# Nanobody mutations against adenosylmethionine decarboxylase

Target, adenosylmethionine decarboxylase from an unclassified Tenacibaculum (possibly a single domain): MKRLGYHGLWEINDSPSELLKFEKTIKPFMDAVADTANLTVLSRNFKQFSPYGVTGVFLLSESHLSIHTWPEHGYAALDLFSCKKFNASLIKELIKEHFETETIVFTSIERGLIDRLELKSQ

Starting nanobody (both chains numbered sequentially): QVQLQESGGGLVQPGGSLRLSCAASGSKRPFYRMGWYRQAPGKQRELVAAISLFGKTDYADSVKGRFTISRDNAKNTVYLQMNSLKPEDTAVYYCTAFSLRTGITYWGQGTQVTVSS

Predicted complex (target, then binder):
Amino acid sequence: MKRLGYHGLWEINDSPSELLKFEKTIKPFMDAVADTANLTVLSRNFKQFSPYGVTGVFLLSESHLSIHTWPEHGYAALDLFSCKKFNASLIKELIKEHFETETIVFTSIERGLIDRLELKSQ
Amino acid sequence: QVQLQESGGGLVQPGGSLRLSCAASGSKRPFYRMGWYRQAPGKQRELVAAISLFGKTDYADSVKGRFTISRDNAKNTVYLQMNSLKPEDTAVYYCTAFSLRTGITYWGQGTQVTVSS
Repeated sequence: MKRLGYHGLWEINDSPSELLKFEKTIKPFMDAVADTANLTVLSRNFKQFSPYGVTGVFLLSESHLSIHTWPEHGYAALDLFSCKKFNASLIKELIKEHFETETIVFTSIERGLIDRLELKSQ
Repeated sequence: QVQLQESGGGLVQPGGSLRLSCAASGSKRPFYRMGWYRQAPGKQRELVAAISLFGKTDYADSVKGRFTISRDNAKNTVYLQMNSLKPEDTAVYYCTAFSLRTGITYWGQGTQVTVSS
């Protein structure tokens, strides 16, 4: 196997501030991401900041899922690191629906590239 | 105000079919998860079937292969096609819808399904 993990990074921009303020809105979204990607959640930790803003971290059988929100900037950072492939397009559609924005920048990074001889010859 | 309206219940012979429908009103956005629970007399309410916004389904073991859930996101409506019905399927069937925005699961009033000769 050429890689050990898949790291998806979503920059969520231009979201209405109200959708980013509270854990009660963010937790169902995180659960829906895990469900959509067929991931197994082992534990859930959230920090509700004062006056607003949320950090959420899910420990997965497949590694981790995290979010940080900045309501004052209409911005959230979503990270999914998984040893199992996931459908980033479905997650993007879930983001659009939940956060009411089309302004989403996605970056994909492959981790644990252990066949370095093949990479050098290319 | 979110309201769920079930229809399609009734009396049917064993081996027969029914199609349940549930239309949601009071929400401008589709629900992430819609589904059906049932409760027979003296029994606890149990999941029958659920479907996500993207079509991912979940079925109780007792109905797999006989029941098919589907949804129309534009109409905010979920359907349950029930084939090969058995007396054990006799119950009140409740529609559910889960909103990501509110974190609330909404419930219908239920529709009676009776399977009897």

All structures and binding effects described here were computed, not measured.

## Phenylalanine 54 to threonine

The starting nanobody was the first template, the best design so far against which each candidate was compared. Its Phe54, in CDR2, rested against the target's helical residues Thr36, Leu90, Glu93 and Leu94. Mutation to threonine was predicted to impair binding severely. No reliable pose emerged, but a small polar side chain probably could not cover this largely nonpolar patch.

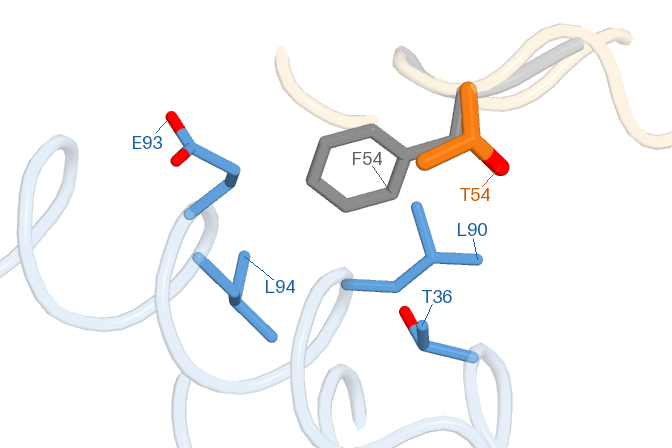
Phenylalanine 54 (gray) to threonine (orange), laid onto the template's pose, with target Thr36, Leu90, Glu93 and Leu94 in blue. Dashes in these pictures mark polar contacts in a single prediction; the discussion ignores those that don't recur across predictions.

## Arginine 29 to histidine

Arg29 in CDR1 formed salt bridges with target Glu97 and Glu100 and a hydrogen bond to the Glu97 backbone. Histidine brought a large predicted loss. The candidate could not be placed with confidence; a shorter, mostly neutral residue may have left this acidic pair without a charged partner in that loop.

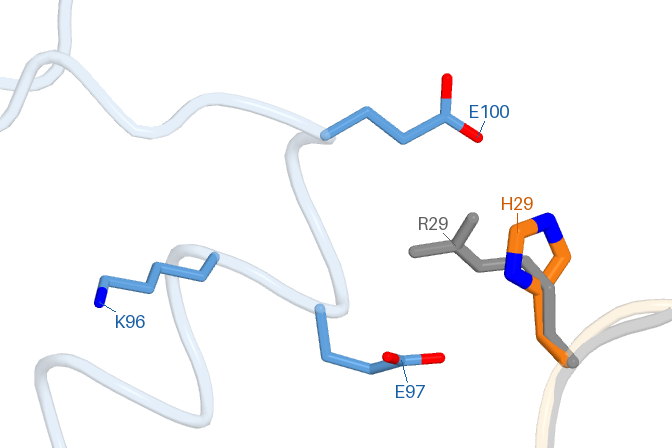
Arginine 29 to histidine, laid onto the template's pose, with target Lys96, Glu97 and Glu100.

## Phenylalanine 54 to tryptophan

The next candidate enlarged the ring that lay against target Thr36, Leu90, Glu93 and Leu94. This was computed to be unfavorable. Its pose was too uncertain to show why.

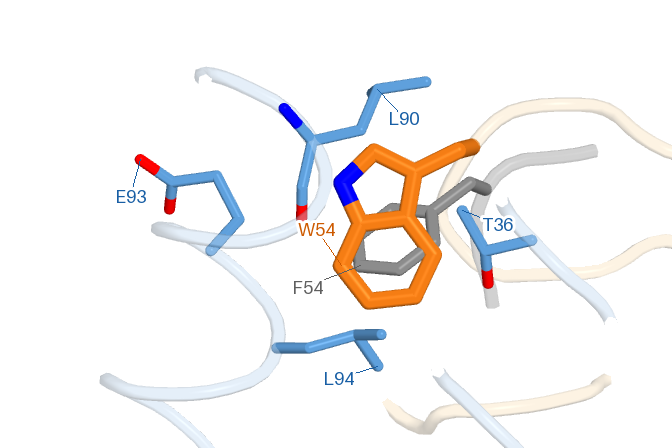
Phenylalanine 54 to tryptophan, with target Thr36, Leu90, Glu93 and Leu94.

## Leucine 53 to asparagine

Leu53 in CDR2 had no consistent contact with the target. With asparagine there, predicted affinity decreased. No dependable pose was found, and the contacts did not explain the loss.

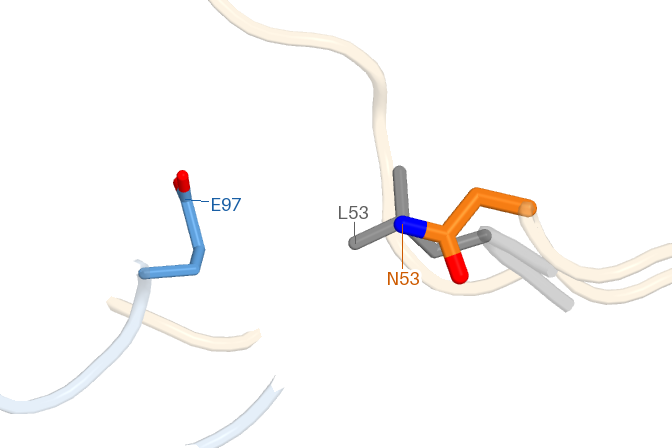
Leucine 53 to asparagine, with target Glu97.

## Proline 30 to arginine

Pro30 in CDR1 leaned against target Glu97. Arginine was predicted to improve binding, and this candidate became the template. Arg30 made a salt bridge to Glu97, while the nanobody's Arg29 gave up its own. The new residue also hydrogen-bonded to Glu97 through its backbone. Replacing proline supplies both a charge and a backbone NH, either of which could have helped.

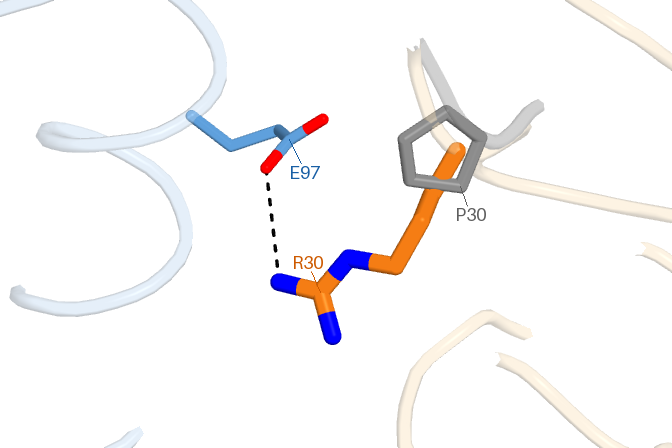
Proline 30 to arginine, with target Glu97.

## Phenylalanine 54 to tryptophan, with Arg30

In the new template, Phe54 still touched target Thr36, Leu90, Glu93 and Leu94. Tryptophan was predicted to be harmful and was not kept. It retained all four contacts and added a hydrogen bond to Thr36, so the contacts offered no reason for the result.

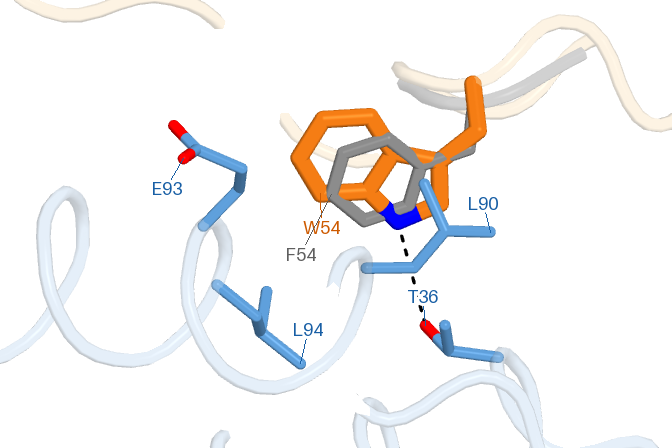
Phenylalanine 54 to tryptophan, with target Thr36, Leu90, Glu93 and Leu94.

## Serine 52 to asparagine

Ser52 in CDR2 only grazed target Asp35. Asparagine gave a predicted gain and was carried forward. Its longer side chain hydrogen-bonded to Asp35, presumably reaching a carboxylate that serine could not engage well. The nanobody's Tyr32 also gained a hydrogen bond to the backbone of target Thr36, although Arg30 lost its backbone bond to target Glu97.

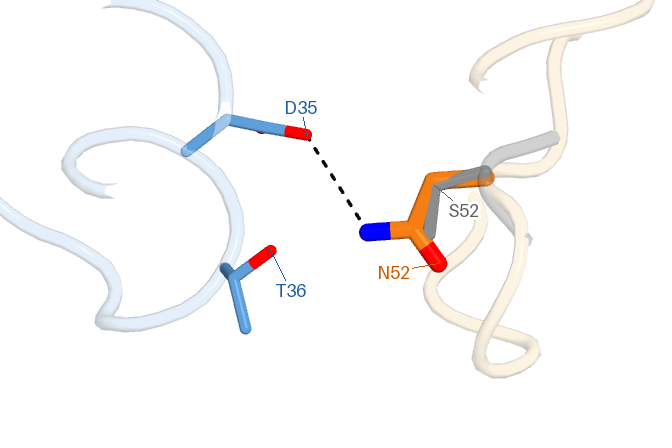
Serine 52 to asparagine, with target Asp35 and Thr36.

## Arginine 101 to asparagine

Arg101 in CDR3 lay against target Leu19 and formed a salt bridge with target Glu100. Predicted affinity decreased with asparagine, and arginine stayed. Asn101 merely brushed target His98, probably lacking the length and charge for the old contacts. Elsewhere, the backbone bond of Arg30 to target Glu97 returned, and the bond from Tyr32 to the target's Thr36 backbone disappeared.

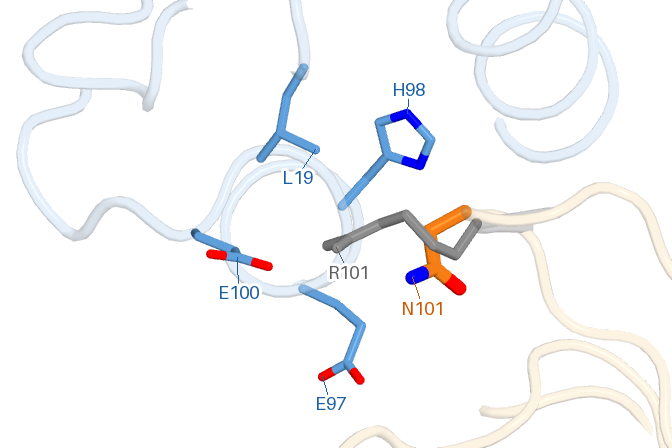
Arginine 101 to asparagine, with target Leu19, Glu97, His98 and Glu100.

## Arginine 33 to tyrosine

Arg33 in CDR1 made no persistent target contact. Tyrosine was computed to be favorable and joined the template. Tyr33 both rested against target Asp35 and hydrogen-bonded to it, while the nanobody's Arg101 gained close contact with target Glu100. The ring and hydroxyl likely made a useful partner out of an idle position.

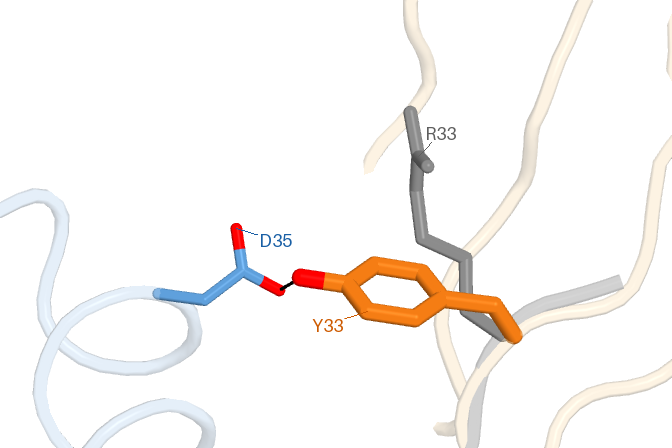
Arginine 33 to tyrosine, with target Asp35.

## Leucine 100 to phenylalanine

Leu100 in CDR3 sat against target Pro28 and Ala32. Phenylalanine was predicted to impair binding, so leucine remained. The ring kept Ala32 and reached target Leu94 and His98 but left Pro28, and neighboring Arg101 no longer nestled against target Glu100. The rigid, bulkier side chain may have shifted the loop.

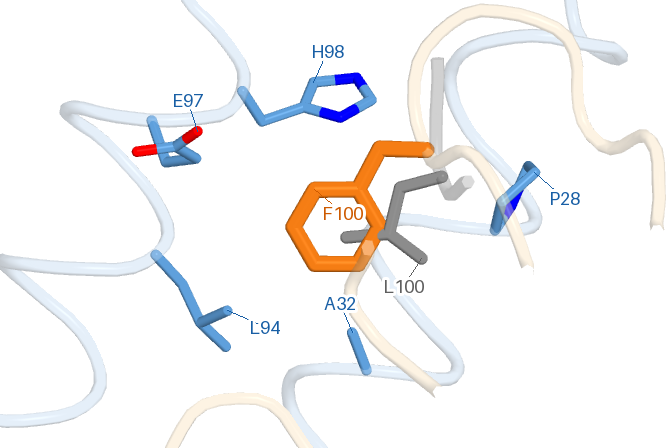
Leucine 100 to phenylalanine, with target Pro28, Ala32, Leu94 and His98.

## Arginine 29 to histidine, with Arg30, Tyr33 and Asn52

By now Arg29 engaged only target Glu100, through close contact and a salt bridge. Histidine was predicted to be harmless, though no better, and the template was unchanged. His29 made only glancing contact with target Glu97 and Glu100. The contrast with the starting design suggested that Arg29 mattered less once Arg30 paired with Glu97 and target Asp35 had more partners.

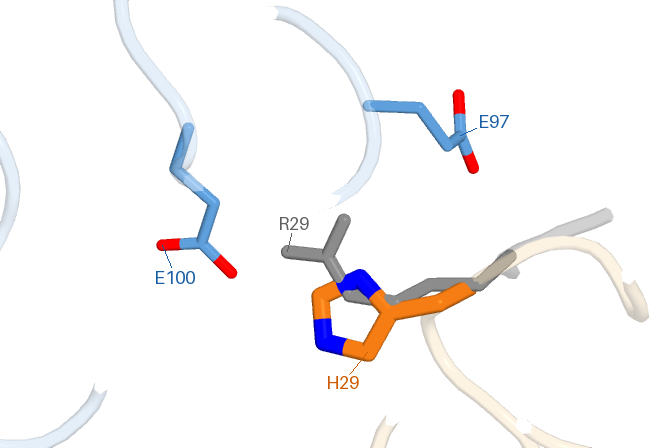
Arginine 29 to histidine, with target Glu97 and Glu100.

## Arginine 29 to aspartate

This mutation reversed the charge of the nanobody residue paired with target Glu100. The result was a predicted loss, and the candidate was dropped. Asp29 made no lasting contact, and Arg101 came away from target Leu19. Since histidine had been tolerated in the same template, repulsion from the target's glutamates was a likelier cause than the missing salt bridge alone.

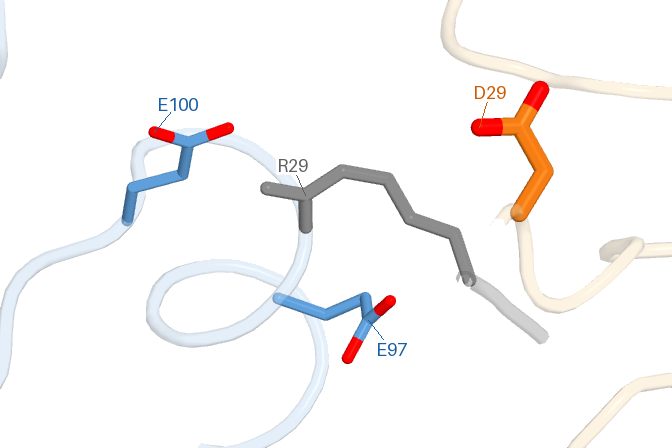
Arginine 29 to aspartate, with target Glu97 and Glu100.

## Tyrosine 32 to methionine

Tyr32 in CDR1 lay against target Ala32, Asp35 and Leu94. It hydrogen-bonded to Asp35 and Thr36, and to the backbones of Ala32 and Thr36. Methionine was computed to be strongly unfavorable and was discarded. It kept the nonpolar contacts with target Ala32 and Leu94 but none of the hydrogen bonds, suggesting that hydrophobic bulk alone could not replace the ring and its hydroxyl.

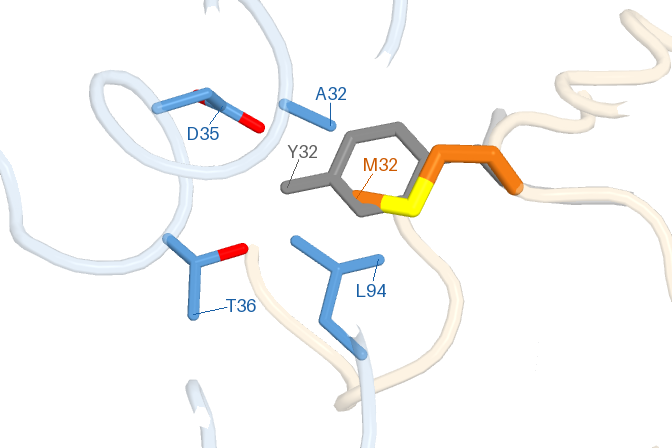
Tyrosine 32 to methionine, with target Ala32, Asp35, Thr36 and Leu94.

## Leucine 100 to glutamate

Here an acidic residue replaced the nanobody leucine touching target Pro28 and Ala32. Predicted affinity was about the same, and the template kept leucine. The glutamate preserved both contacts, reached target Leu94 and His98, and hydrogen-bonded to His98. Its flexible chain may have fitted where phenylalanine had not, with the added contacts offsetting the cost of partly burying a charge.

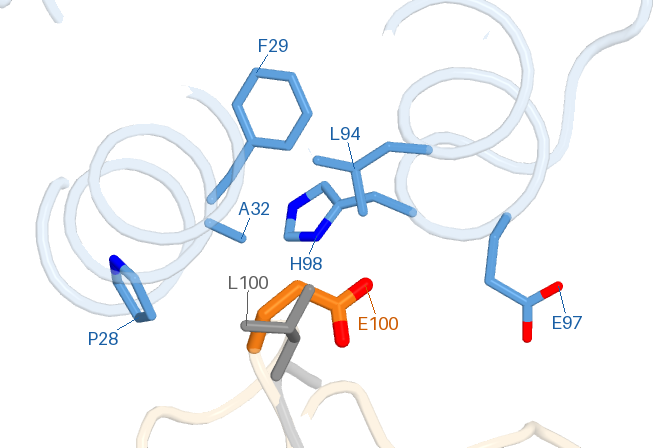
Leucine 100 to glutamate, with target Pro28, Ala32, Leu94 and His98.

## Asparagine 52 to aspartate

The template's Asn52 hydrogen-bonded to target Asp35. Aspartate, almost identical in shape, was predicted to be very harmful and was not adopted. No trustworthy pose was obtained, but the mutation plausibly replaced a hydrogen-bond donor with a charge that repelled Asp35.

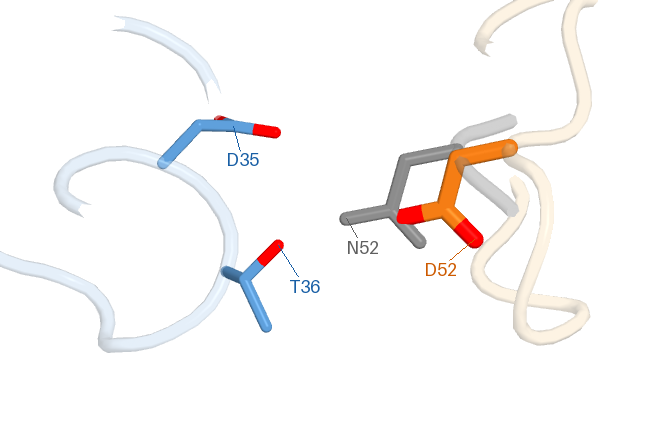
Asparagine 52 to aspartate, with target Asp35 and Thr36.

## Phenylalanine 54 to tryptophan, with Arg30, Tyr33 and Asn52

Phe54 continued to cover target Thr36, Leu90, Glu93 and Leu94. With tryptophan, predicted affinity increased, and the candidate became the template. Trp54 kept these contacts and hydrogen-bonded to Thr36, just as it had when it was disfavored with Arg30 alone, so its contacts did not explain the reversal. Tyr33 and Asn52 may have positioned the nanobody to suit the larger ring, but their individual roles in this were not tested.

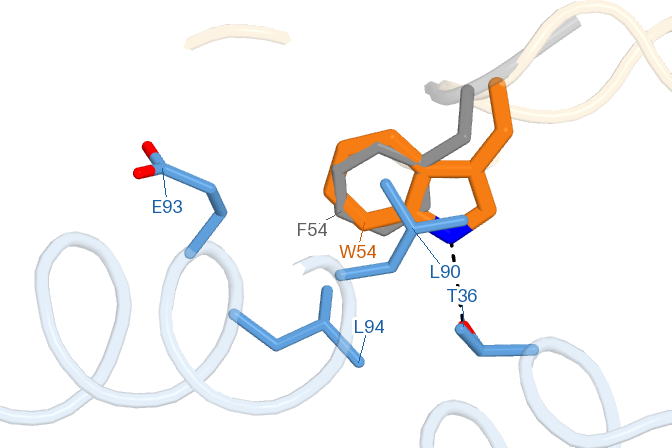
Phenylalanine 54 to tryptophan, with target Thr36, Leu90, Glu93 and Leu94.

## Tryptophan 54 to valine

Trp54 spanned target Thr36, Leu90, Glu93 and Leu94, with a hydrogen bond to Thr36. Valine caused a steep drop in predicted affinity, so tryptophan stayed. Val54 touched only Thr36 and Leu90 and made no hydrogen bond, and the nanobody's Leu100 lost contact with target Pro28. Together with the threonine result, this suggested that the patch needed a broad side chain.

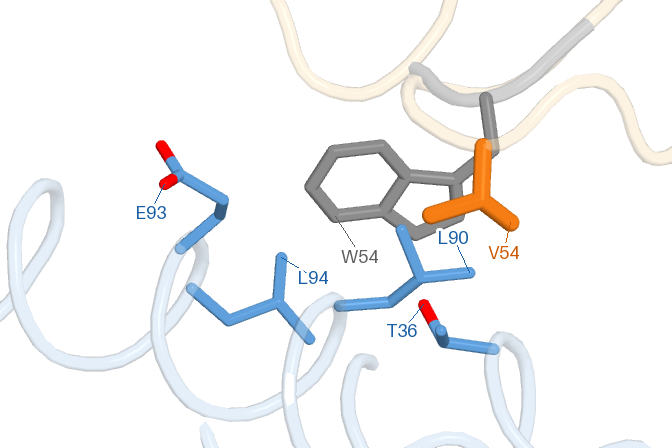
Tryptophan 54 to valine, with target Thr36, Leu90, Glu93 and Leu94.

## The final design and the target's preferences

The best design carried four mutations: proline 30 to arginine, arginine 33 to tyrosine, serine 52 to asparagine and phenylalanine 54 to tryptophan. It was predicted to bind far better than the starting nanobody, with a confidently modelled interface.

Final nanobody: QVQLQESGGGLVQPGGSLRLSCAASGSKRRFYYMGWYRQAPGKQRELVAAINLWGKTDYADSVKGRFTISRDNAKNTVYLQMNSLKPEDTAVYYCTAFSLRTGITYWGQGTQVTVSS

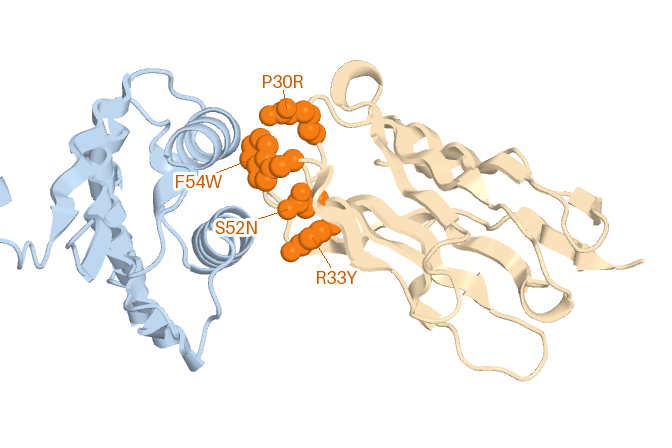
The final complex, with the target in pale blue, the nanobody in pale orange and the side chains that differ from the start as orange spheres.

The predictions favored hydrogen-bond donors around target Asp35 and Thr36, supplied by the nanobody's Tyr32, Tyr33 and Asn52. Its Lys56, never varied, added a salt bridge to Asp35. Over target Leu90 and Leu94, they favored an aromatic residue at nanobody position 54, with tryptophan ahead of phenylalanine only in the template containing Tyr33 and Asn52.

For target Glu97 and Glu100, the predictions favored arginines at nanobody positions 30 and 101, while position 29 accepted histidine in a later template. Against target Pro28 and Ala32, leucine and glutamate served about equally at nanobody position 100.

The changes to avoid in the nanobody, according to the predictions, were aspartate at 29 or 52, small residues at 54, methionine at 32, phenylalanine at 100, and asparagine at 53 or 101.